Researcher: The target is the helix-turn-helix type 11 domain-containing protein from Bacteroidales bacterium Barb6: MKLLEKLERMHRIHKLIKLEATGTPEEFAERLNLKRRQVYNILNELRDIGADIQYNTVSRTYYYKNDFDMEIRIGKYSR

The starting nanobody, numbered sequentially along its chain, is: QVQLQESGGGLVQAGGSLRLSCAASGNTDALDDVGWYRQAPGKEREFVAAILDGGIAFYADSVKGRFTISRDNAKNTVYLQMNSLKPEDTAVYYCASVDLDYWGQGTQVTVSS

The two are predicted to dock like this:
């Protein structure tokens, strides 16, 4: 899998967590058309860069417990 | 100052349809990543649908197949098309933006049996 595809996937997961719009772990994987292992790996990568990701069993969603945000800029370096 | 404005709610019979709109005043980036949520009296707010930049849509299981979220870039508006409405869809519906942490004032949807 190319690096750009992985970064786009991570950013999409980030946005769904920020929206509290993931569903259960199984639903999240299905909505993304990913295996559960791929989703868990990306959650752990987000945790490695400072995200405090928790799961709310009542609202059935992952969410950020801390004020975590990320911005990914992808483009040509021109110098 | 950016505000989100929901519209399109109302009273409808079960089996009917409504289309909700979410429009942003001010910053047009507020609608790049948008979620719809609803809250019935005495219940917790729940997720309904989201649309992300690029047009990818996600739905709660309770509305999948009945609701469709979409974005009209020319009008800078996000829509929630609600078909086959049920009394349990009765709630105040809100839109919210990921990037700007803004919520609308809400629009009431009432579905009579």
């Amino acid at each position: 899998m190319k690096l750009l595809e992985k970064l786009e996937r991570m950013h999409r997961i980030h946005k769904l967590i920020k929206l509290e719009a993931t569903g259960t772990p199984e639903e999240f994987a299905e909505r993304l058309n990913l295996k559960r292992r791929q989703v868990y790996n990306i959650l752990n990568e987000l945790r490695d860069i400072g995200a405090d990701i928790q799961y709310n069993t009542v609202s059935r969603t992952y969410y950020y417990k801390n004020d975590f945000d990320m911005e990914i800029r992808i483009g040509k370096y021109s110098r | 100052q950016v505000q989100l404005q929901e519209s399109g709610g109302g009273l409808v019979q079960a089996g009917g349809s409504l289309r909700l709109s979410c429009a942003a005043s001010g910053n047009t980036d507020a609608l790049d990543d948008v979620g719809w949520y609803r809250q019935a009296p005495g219940k917790e707010r729940e997720f309904v649908a989201a649309i992300l930049d690029g047009g990818i849509a996600f739905y709660a299981d309770s509305v999948k197949g009945r609701f469709t979220i979409s974005r009209d870039n020319a009008k800078n508006t996000v829509y929630l098309q609600m078909n086959s409405l049920k009394p349990e869809d009765t709630a105040v519906y809100y839109c919210a933006s990921v990037d700007l942490d803004y919520w609308g004032q809400g629009t009431q949807v009432t579905v009579s049996s």

The structures and binding effects here, however plausible, are computed rather than measured.

Up, down or flat: how do glycine 35 to serine, leucine 52 to glutamine and aspartate 99 to asparagine in the binder affect binding?

Modeller: Down, in the prediction, so the starting design stays. Binder Leu52 lies against target Arg12 and Lys15, Gly35 grazes target Leu19, and Asp99 has no stable partner. The mutant cannot be placed reliably, but polar glutamine may suit the hydrocarbon stems of those basic residues less well than leucine.

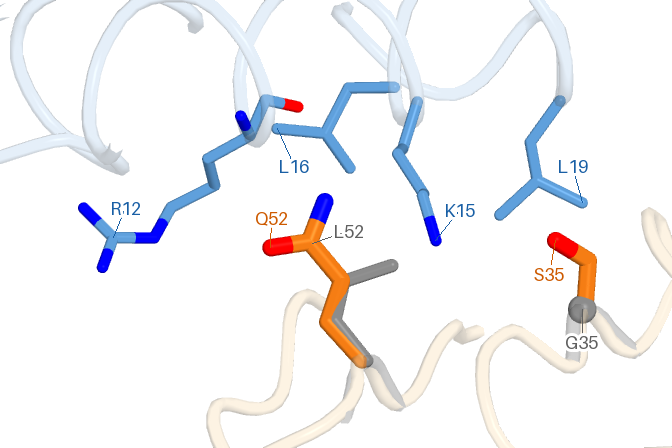
Leucine 52 to glutamine and glycine 35 to serine on the earlier pose, with old side chains gray, new ones orange, and target Arg12, Lys15, Leu16 and Leu19 blue. Here and below, any dashes link polar atoms that lie close in one sampled model; a bond that most other predictions lack is treated as absent in the text.

Researcher: Rate aspartate 29 to serine, valine 34 to alanine and aspartate 99 to glycine.

Modeller: Beneficial, most likely, by the predictions; all three carry forward. Binder Gly99 gains a backbone-to-backbone hydrogen bond with target Lys18, perhaps because glycine's flexibility lets the CDR3 loop approach. Position 29 still makes no lasting contact, and 34 still grazes target Leu19. No mutation can be credited alone.

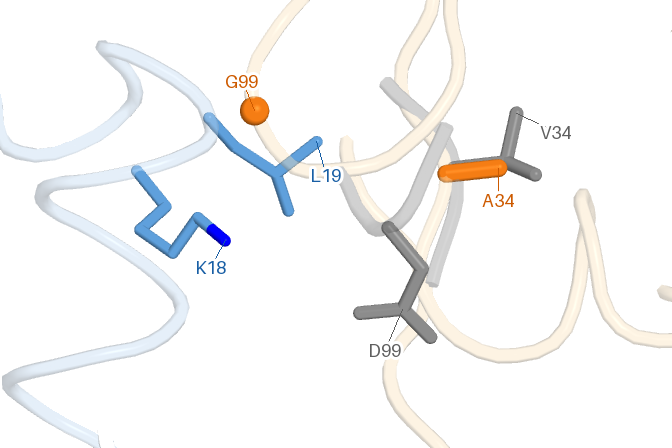
Aspartate 99 to glycine and valine 34 to alanine on the new pose, with target Lys18 and Leu19.

Researcher: Keep, cut or indifferent: phenylalanine 58 to aspartate, glycine 99 to leucine and leucine 100 to asparagine?

Modeller: Cut; predicted binding worsens sharply. In the best design so far, Phe58 rests on target Arg12, Leu16 and Arg31, Gly99 bonds to target Lys18, and Leu100 meets target Leu19 and Glu20. No dependable pose emerges, but making two hydrophobic side chains small and polar plausibly removes useful packing.

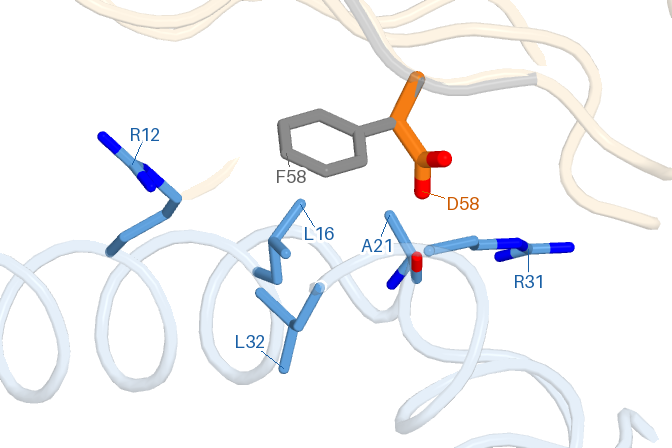
Phenylalanine 58 to aspartate on the earlier pose, with target Arg12, Leu16 and Arg31.

Researcher: With isoleucine 56 to threonine, phenylalanine 58 to tyrosine and leucine 100 to phenylalanine, does it bind less or more avidly than the best design so far?

Modeller: Far less avidly, as modelled. Beforehand, binder Ile56 only brushes target Arg12, while Phe58 covers the target's Leu16 patch and Leu100 its Leu19 patch. The mutant's placement is uncertain, so the contacts cannot say which change hurts.

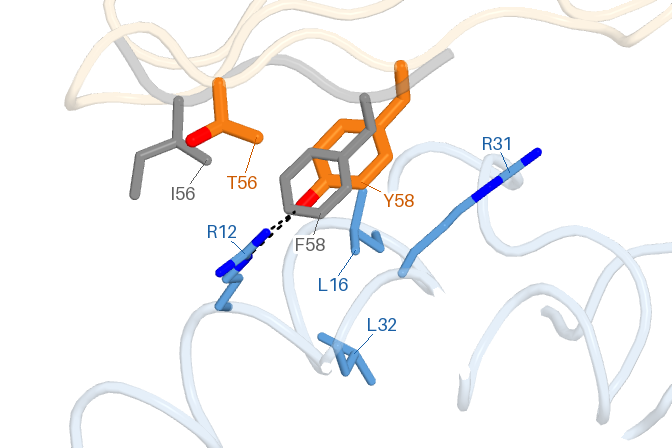
Phenylalanine 58 to tyrosine and isoleucine 56 to threonine, with target Arg12, Leu16 and Arg31.

Researcher: Do aspartate 33 to tyrosine, phenylalanine 58 to tyrosine and glycine 99 to glutamine make a poorer binder?

Modeller: Yes, a far poorer one is predicted, with no trustworthy pose. Binder Asp33 forms a salt bridge with target Lys15, which uncharged tyrosine cannot replace. That is a likely cost, although the packing at 58 and the backbone bond at 99 could also be disturbed.

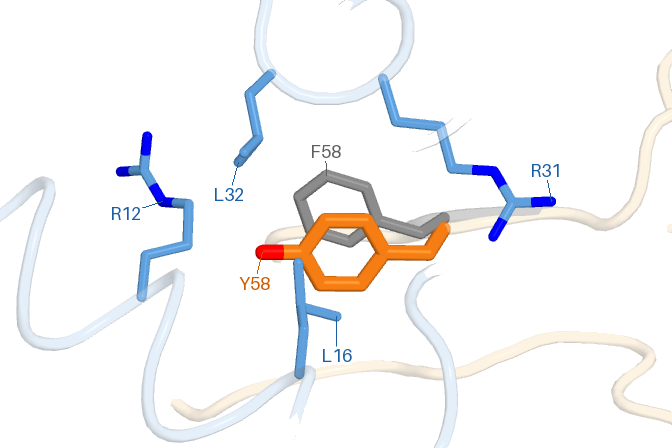
Phenylalanine 58 to tyrosine on the earlier pose, with target Arg12, Leu16 and Arg31.

Researcher: Could isoleucine 56 to aspartate and phenylalanine 58 to tyrosine cost the binder some grip?

Modeller: No, the predicted grip tightens, making this the best design so far. Where binder Ile56 merely brushed target Arg12, Asp56 forms a salt bridge. Tyr58 leaves that arginine but stays against target Leu16 and Arg31. Elsewhere, binder Val98 loses its packing on target Lys18 and Leu19, and Gly99 loses its backbone bond. The new charge pair may outweigh those losses, though its effect is not separated from the tyrosine's.

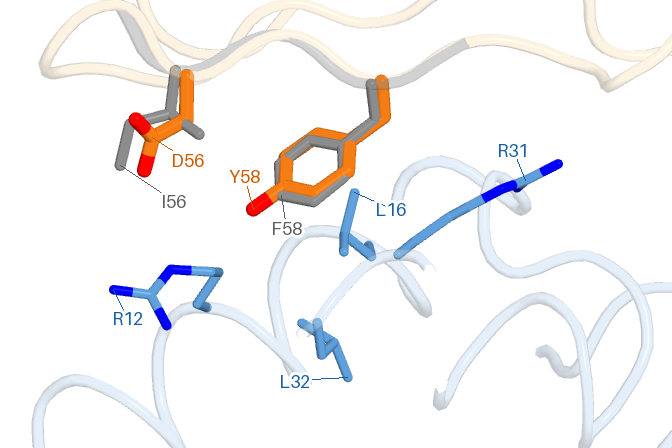
Isoleucine 56 to aspartate and phenylalanine 58 to tyrosine, with target Arg12, Leu16 and Arg31.

Researcher: Up, down or flat for alanine 57 to threonine, valine 98 to alanine and aspartate 101 to arginine?

Modeller: Up, as computed, and this becomes the best design so far. The contacts do not explain why. Binder positions 57 and 98 have no steady partner before or after, and 101 goes from no contact to placing a positive charge near target Lys18, which would ordinarily be unfavorable.

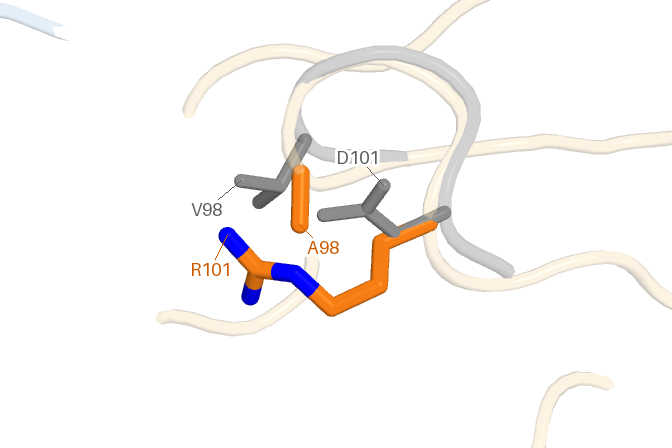
Aspartate 101 to arginine and valine 98 to alanine, with no target residue near enough to draw.

Researcher: How do you rate alanine 34 to methionine, aspartate 56 to isoleucine and leucine 100 to tyrosine?

Modeller: Very harmful, the predictions suggest. Binder Ile56 gives up the salt bridge to target Arg12, Tyr100 loses leucine's hold on target Leu19 and Glu20, and Leu52 slips off target Leu16. Met34, like alanine, only skims target Leu19. A new bridge from binder Asp53 to target Lys15 apparently cannot compensate.

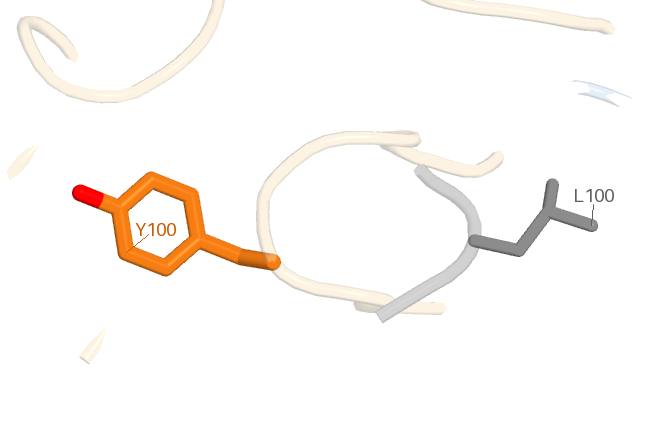
Leucine 100 to tyrosine on the new pose, with no target residue within drawing range.

Researcher: Give me a call on aspartate 33 to glutamine and aspartate 56 to lysine: keep, cut or indifferent?

Modeller: Cut; computed binding falls steeply, and no reliable pose remains. These binder aspartates pair with target Lys15 and Arg12, respectively. Neutralizing one and reversing the other probably spoils the charge match with this positive helix face.

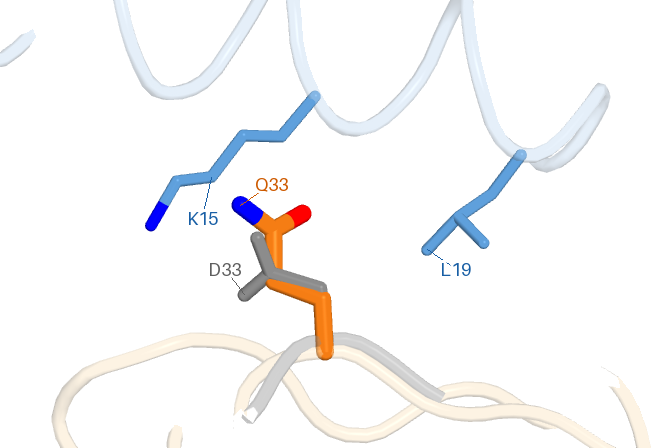
Aspartate 33 to glutamine on the earlier pose, with target Lys15 and Leu19.

Researcher: Does it bind less or more avidly with threonine 28 to isoleucine, tyrosine 58 to phenylalanine and glycine 99 to aspartate?

Modeller: Much less avidly, by prediction. Binder Phe58 keeps target Leu16 but trades Arg31 for Arg12, and binder Leu52 loses target Leu16. Asp99 settles against target Lys18, which glycine only grazed, while position 28 stays uninvolved. Thinner packing around target Leu16 may contribute, but the cause is not isolated.

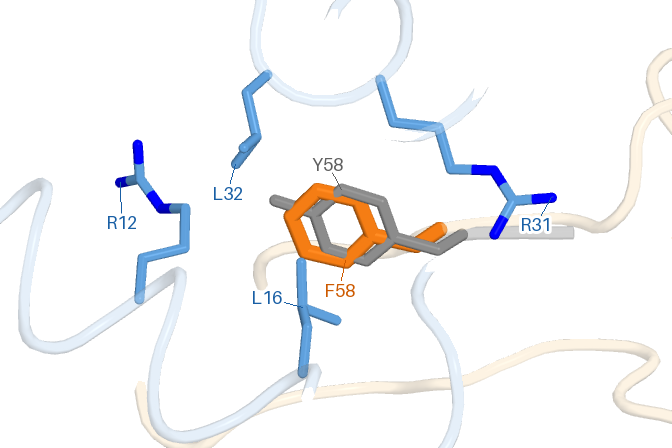
Tyrosine 58 to phenylalanine, with target Arg12, Leu16 and Arg31.

Researcher: Is the design with aspartate 33 to glutamate, tyrosine 58 to leucine and glycine 99 to serine a poorer binder?

Modeller: Yes, far poorer as modelled, and its pose is unresolved. Glutamate keeps the charge, but its extra length may misalign the bridge to target Lys15. Leucine lacks the broad ring that lay on target Leu16 and Arg31, and serine adds a side chain where glycine skimmed target Lys18 and Leu19. Any of these could matter.

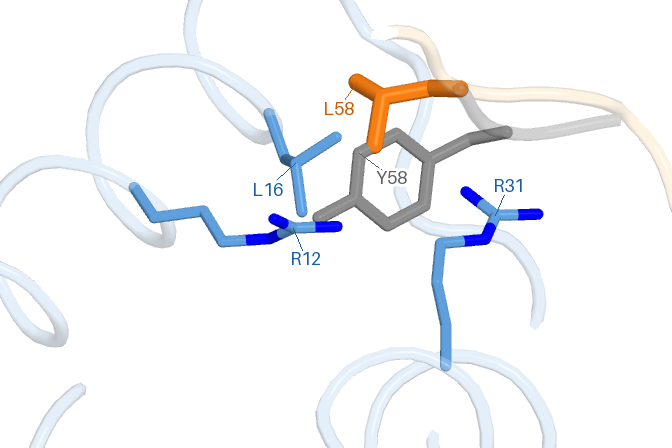
Tyrosine 58 to leucine, with target Arg12, Leu16 and Arg31.

Researcher: Could aspartate 56 to isoleucine, leucine 100 to tyrosine and arginine 101 to aspartate cost some grip?

Modeller: Yes, the predicted grip loosens greatly. Again the binder loses its bridge to target Arg12 and its packing from position 100 on target Leu19 and Glu20. Asp101 removes the like charge near target Lys18 but finds no partner, so any relief seems too small to offset those losses.

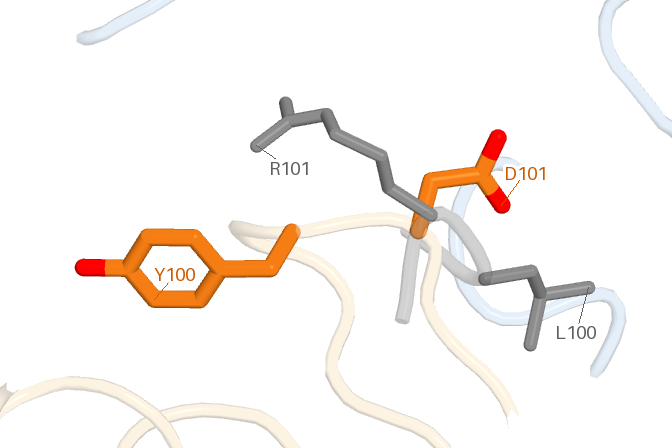
Leucine 100 to tyrosine and arginine 101 to aspartate on the new pose, with no target residue close enough to show.

Researcher: Up, down or flat for alanine 50 to serine, leucine 52 to threonine and glycine 99 to serine?

Modeller: Far down, in the prediction, with no convincing placement. Binder Leu52 sits against target Lys15 and Leu16, and shorter, more polar threonine may not fill that space. The serines also bring hydroxyls near target Leu19, which binder Ala50 and Gly99 both touch lightly.

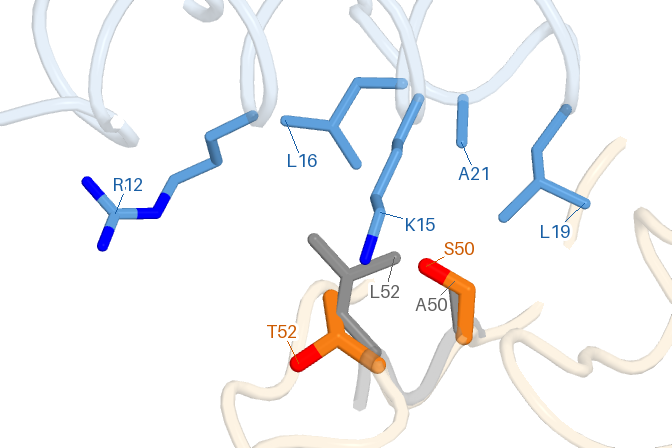
Leucine 52 to threonine and alanine 50 to serine on the earlier pose, with target Lys15, Leu16, Leu19 and Ala21.

Researcher: Rate aspartate 33 to methionine, glycine 99 to tyrosine and leucine 100 to phenylalanine.

Modeller: Most likely very harmful, as computed. Methionine cannot keep the salt bridge to target Lys15, and two aromatic rings may fit poorly where glycine and leucine met target Lys18, Leu19 and Glu20. Without a credible pose, that remains inference.

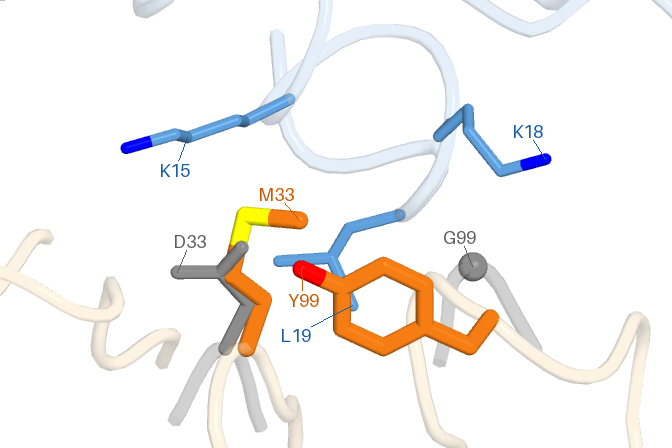
Aspartate 33 to methionine and glycine 99 to tyrosine, with target Lys15, Lys18 and Leu19.

Researcher: Keep, cut or indifferent: aspartate 53 to serine, aspartate 56 to isoleucine and tyrosine 58 to leucine?

Modeller: Cut; expected binding is much worse, and the binder cannot be positioned confidently. Its CDR2 loop gives up the acid bridging target Arg12, another acid grazing target Lys15, and the ring on target Leu16 and Arg31. Both charge pairing and packing probably suffer.

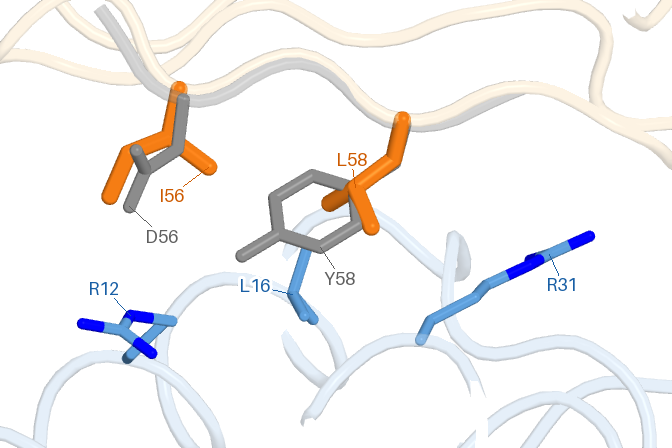
Tyrosine 58 to leucine and aspartate 56 to isoleucine, with target Arg12, Leu16 and Arg31.

Researcher: With leucine 52 to isoleucine, aspartate 53 to asparagine and leucine 100 to isoleucine, does it bind less or more avidly?

Modeller: Less avidly, as predicted. Binder Ile52 keeps target Lys15 and Leu16 and adds Arg12, but binder Asp56 loses its bridge to that arginine. Asn53 still just brushes target Lys15. Ile100 loses target Leu19 and Glu20, although binder Ala98 now meets target Lys18 and Leu19. Even moving a side chain's branch point may rearrange neighboring contacts.

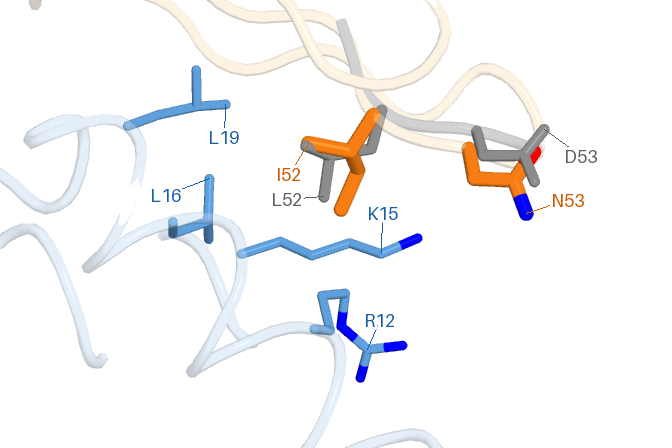
Leucine 52 to isoleucine and aspartate 53 to asparagine, with target Arg12, Lys15, Leu16 and Leu19.

Researcher: Which design is best overall?

Modeller: The one that accumulates Ser29, Ala34, Asp56, Thr57, Tyr58, Ala98, Gly99 and Arg101: QVQLQESGGGLVQAGGSLRLSCAASGNTSALDDAGWYRQAPGKEREFVAAILDGGDTYYADSVKGRFTISRDNAKNTVYLQMNSLKPEDTAVYYCASAGLRYWGQGTQVTVSS

It is predicted to bind far better than the start, with moderate confidence in its interface.

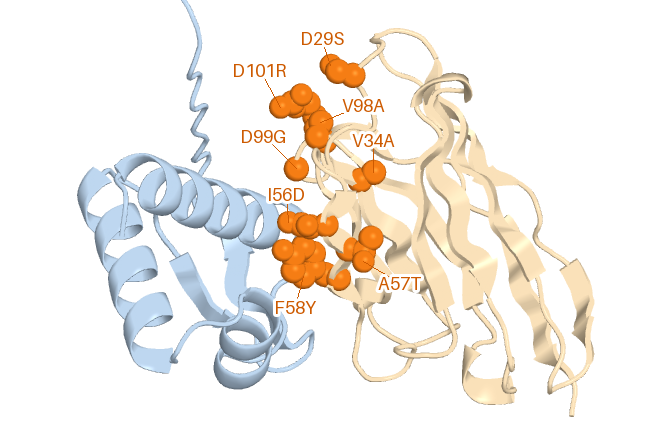
The final complex, target pale blue and binder pale orange, with side chains that differ from the start as orange spheres.

Researcher: What does this target want from a binder?

Modeller: The predictions favor short acidic side chains facing its basic helix: binder Asp33 for target Lys15, and Asp56 for target Arg12. Beside them they favor close packing, with leucine at 52 on target Lys15 and Leu16, tyrosine at 58 on target Leu16 and Arg31, and leucine at 100 on target Leu19 and Glu20. Glycine is favored at 99.

Several untested binder residues support these. Tyr37 hydrogen-bonds to the backbone of target Leu19, the backbone of Tyr59 bonds to target Arg31, Phe47 rests on target Ala21, and Glu44 meets target Val58. Like charges remain close between binder Asp61 and target Glu27, and between binder Arg101 and target Lys18.

The predictions disfavor removing either bridging acid, making 52 polar, losing the ring at 58, or putting an aromatic at 100. Because the mutations come in groups, each of these preferences is inferred from combinations.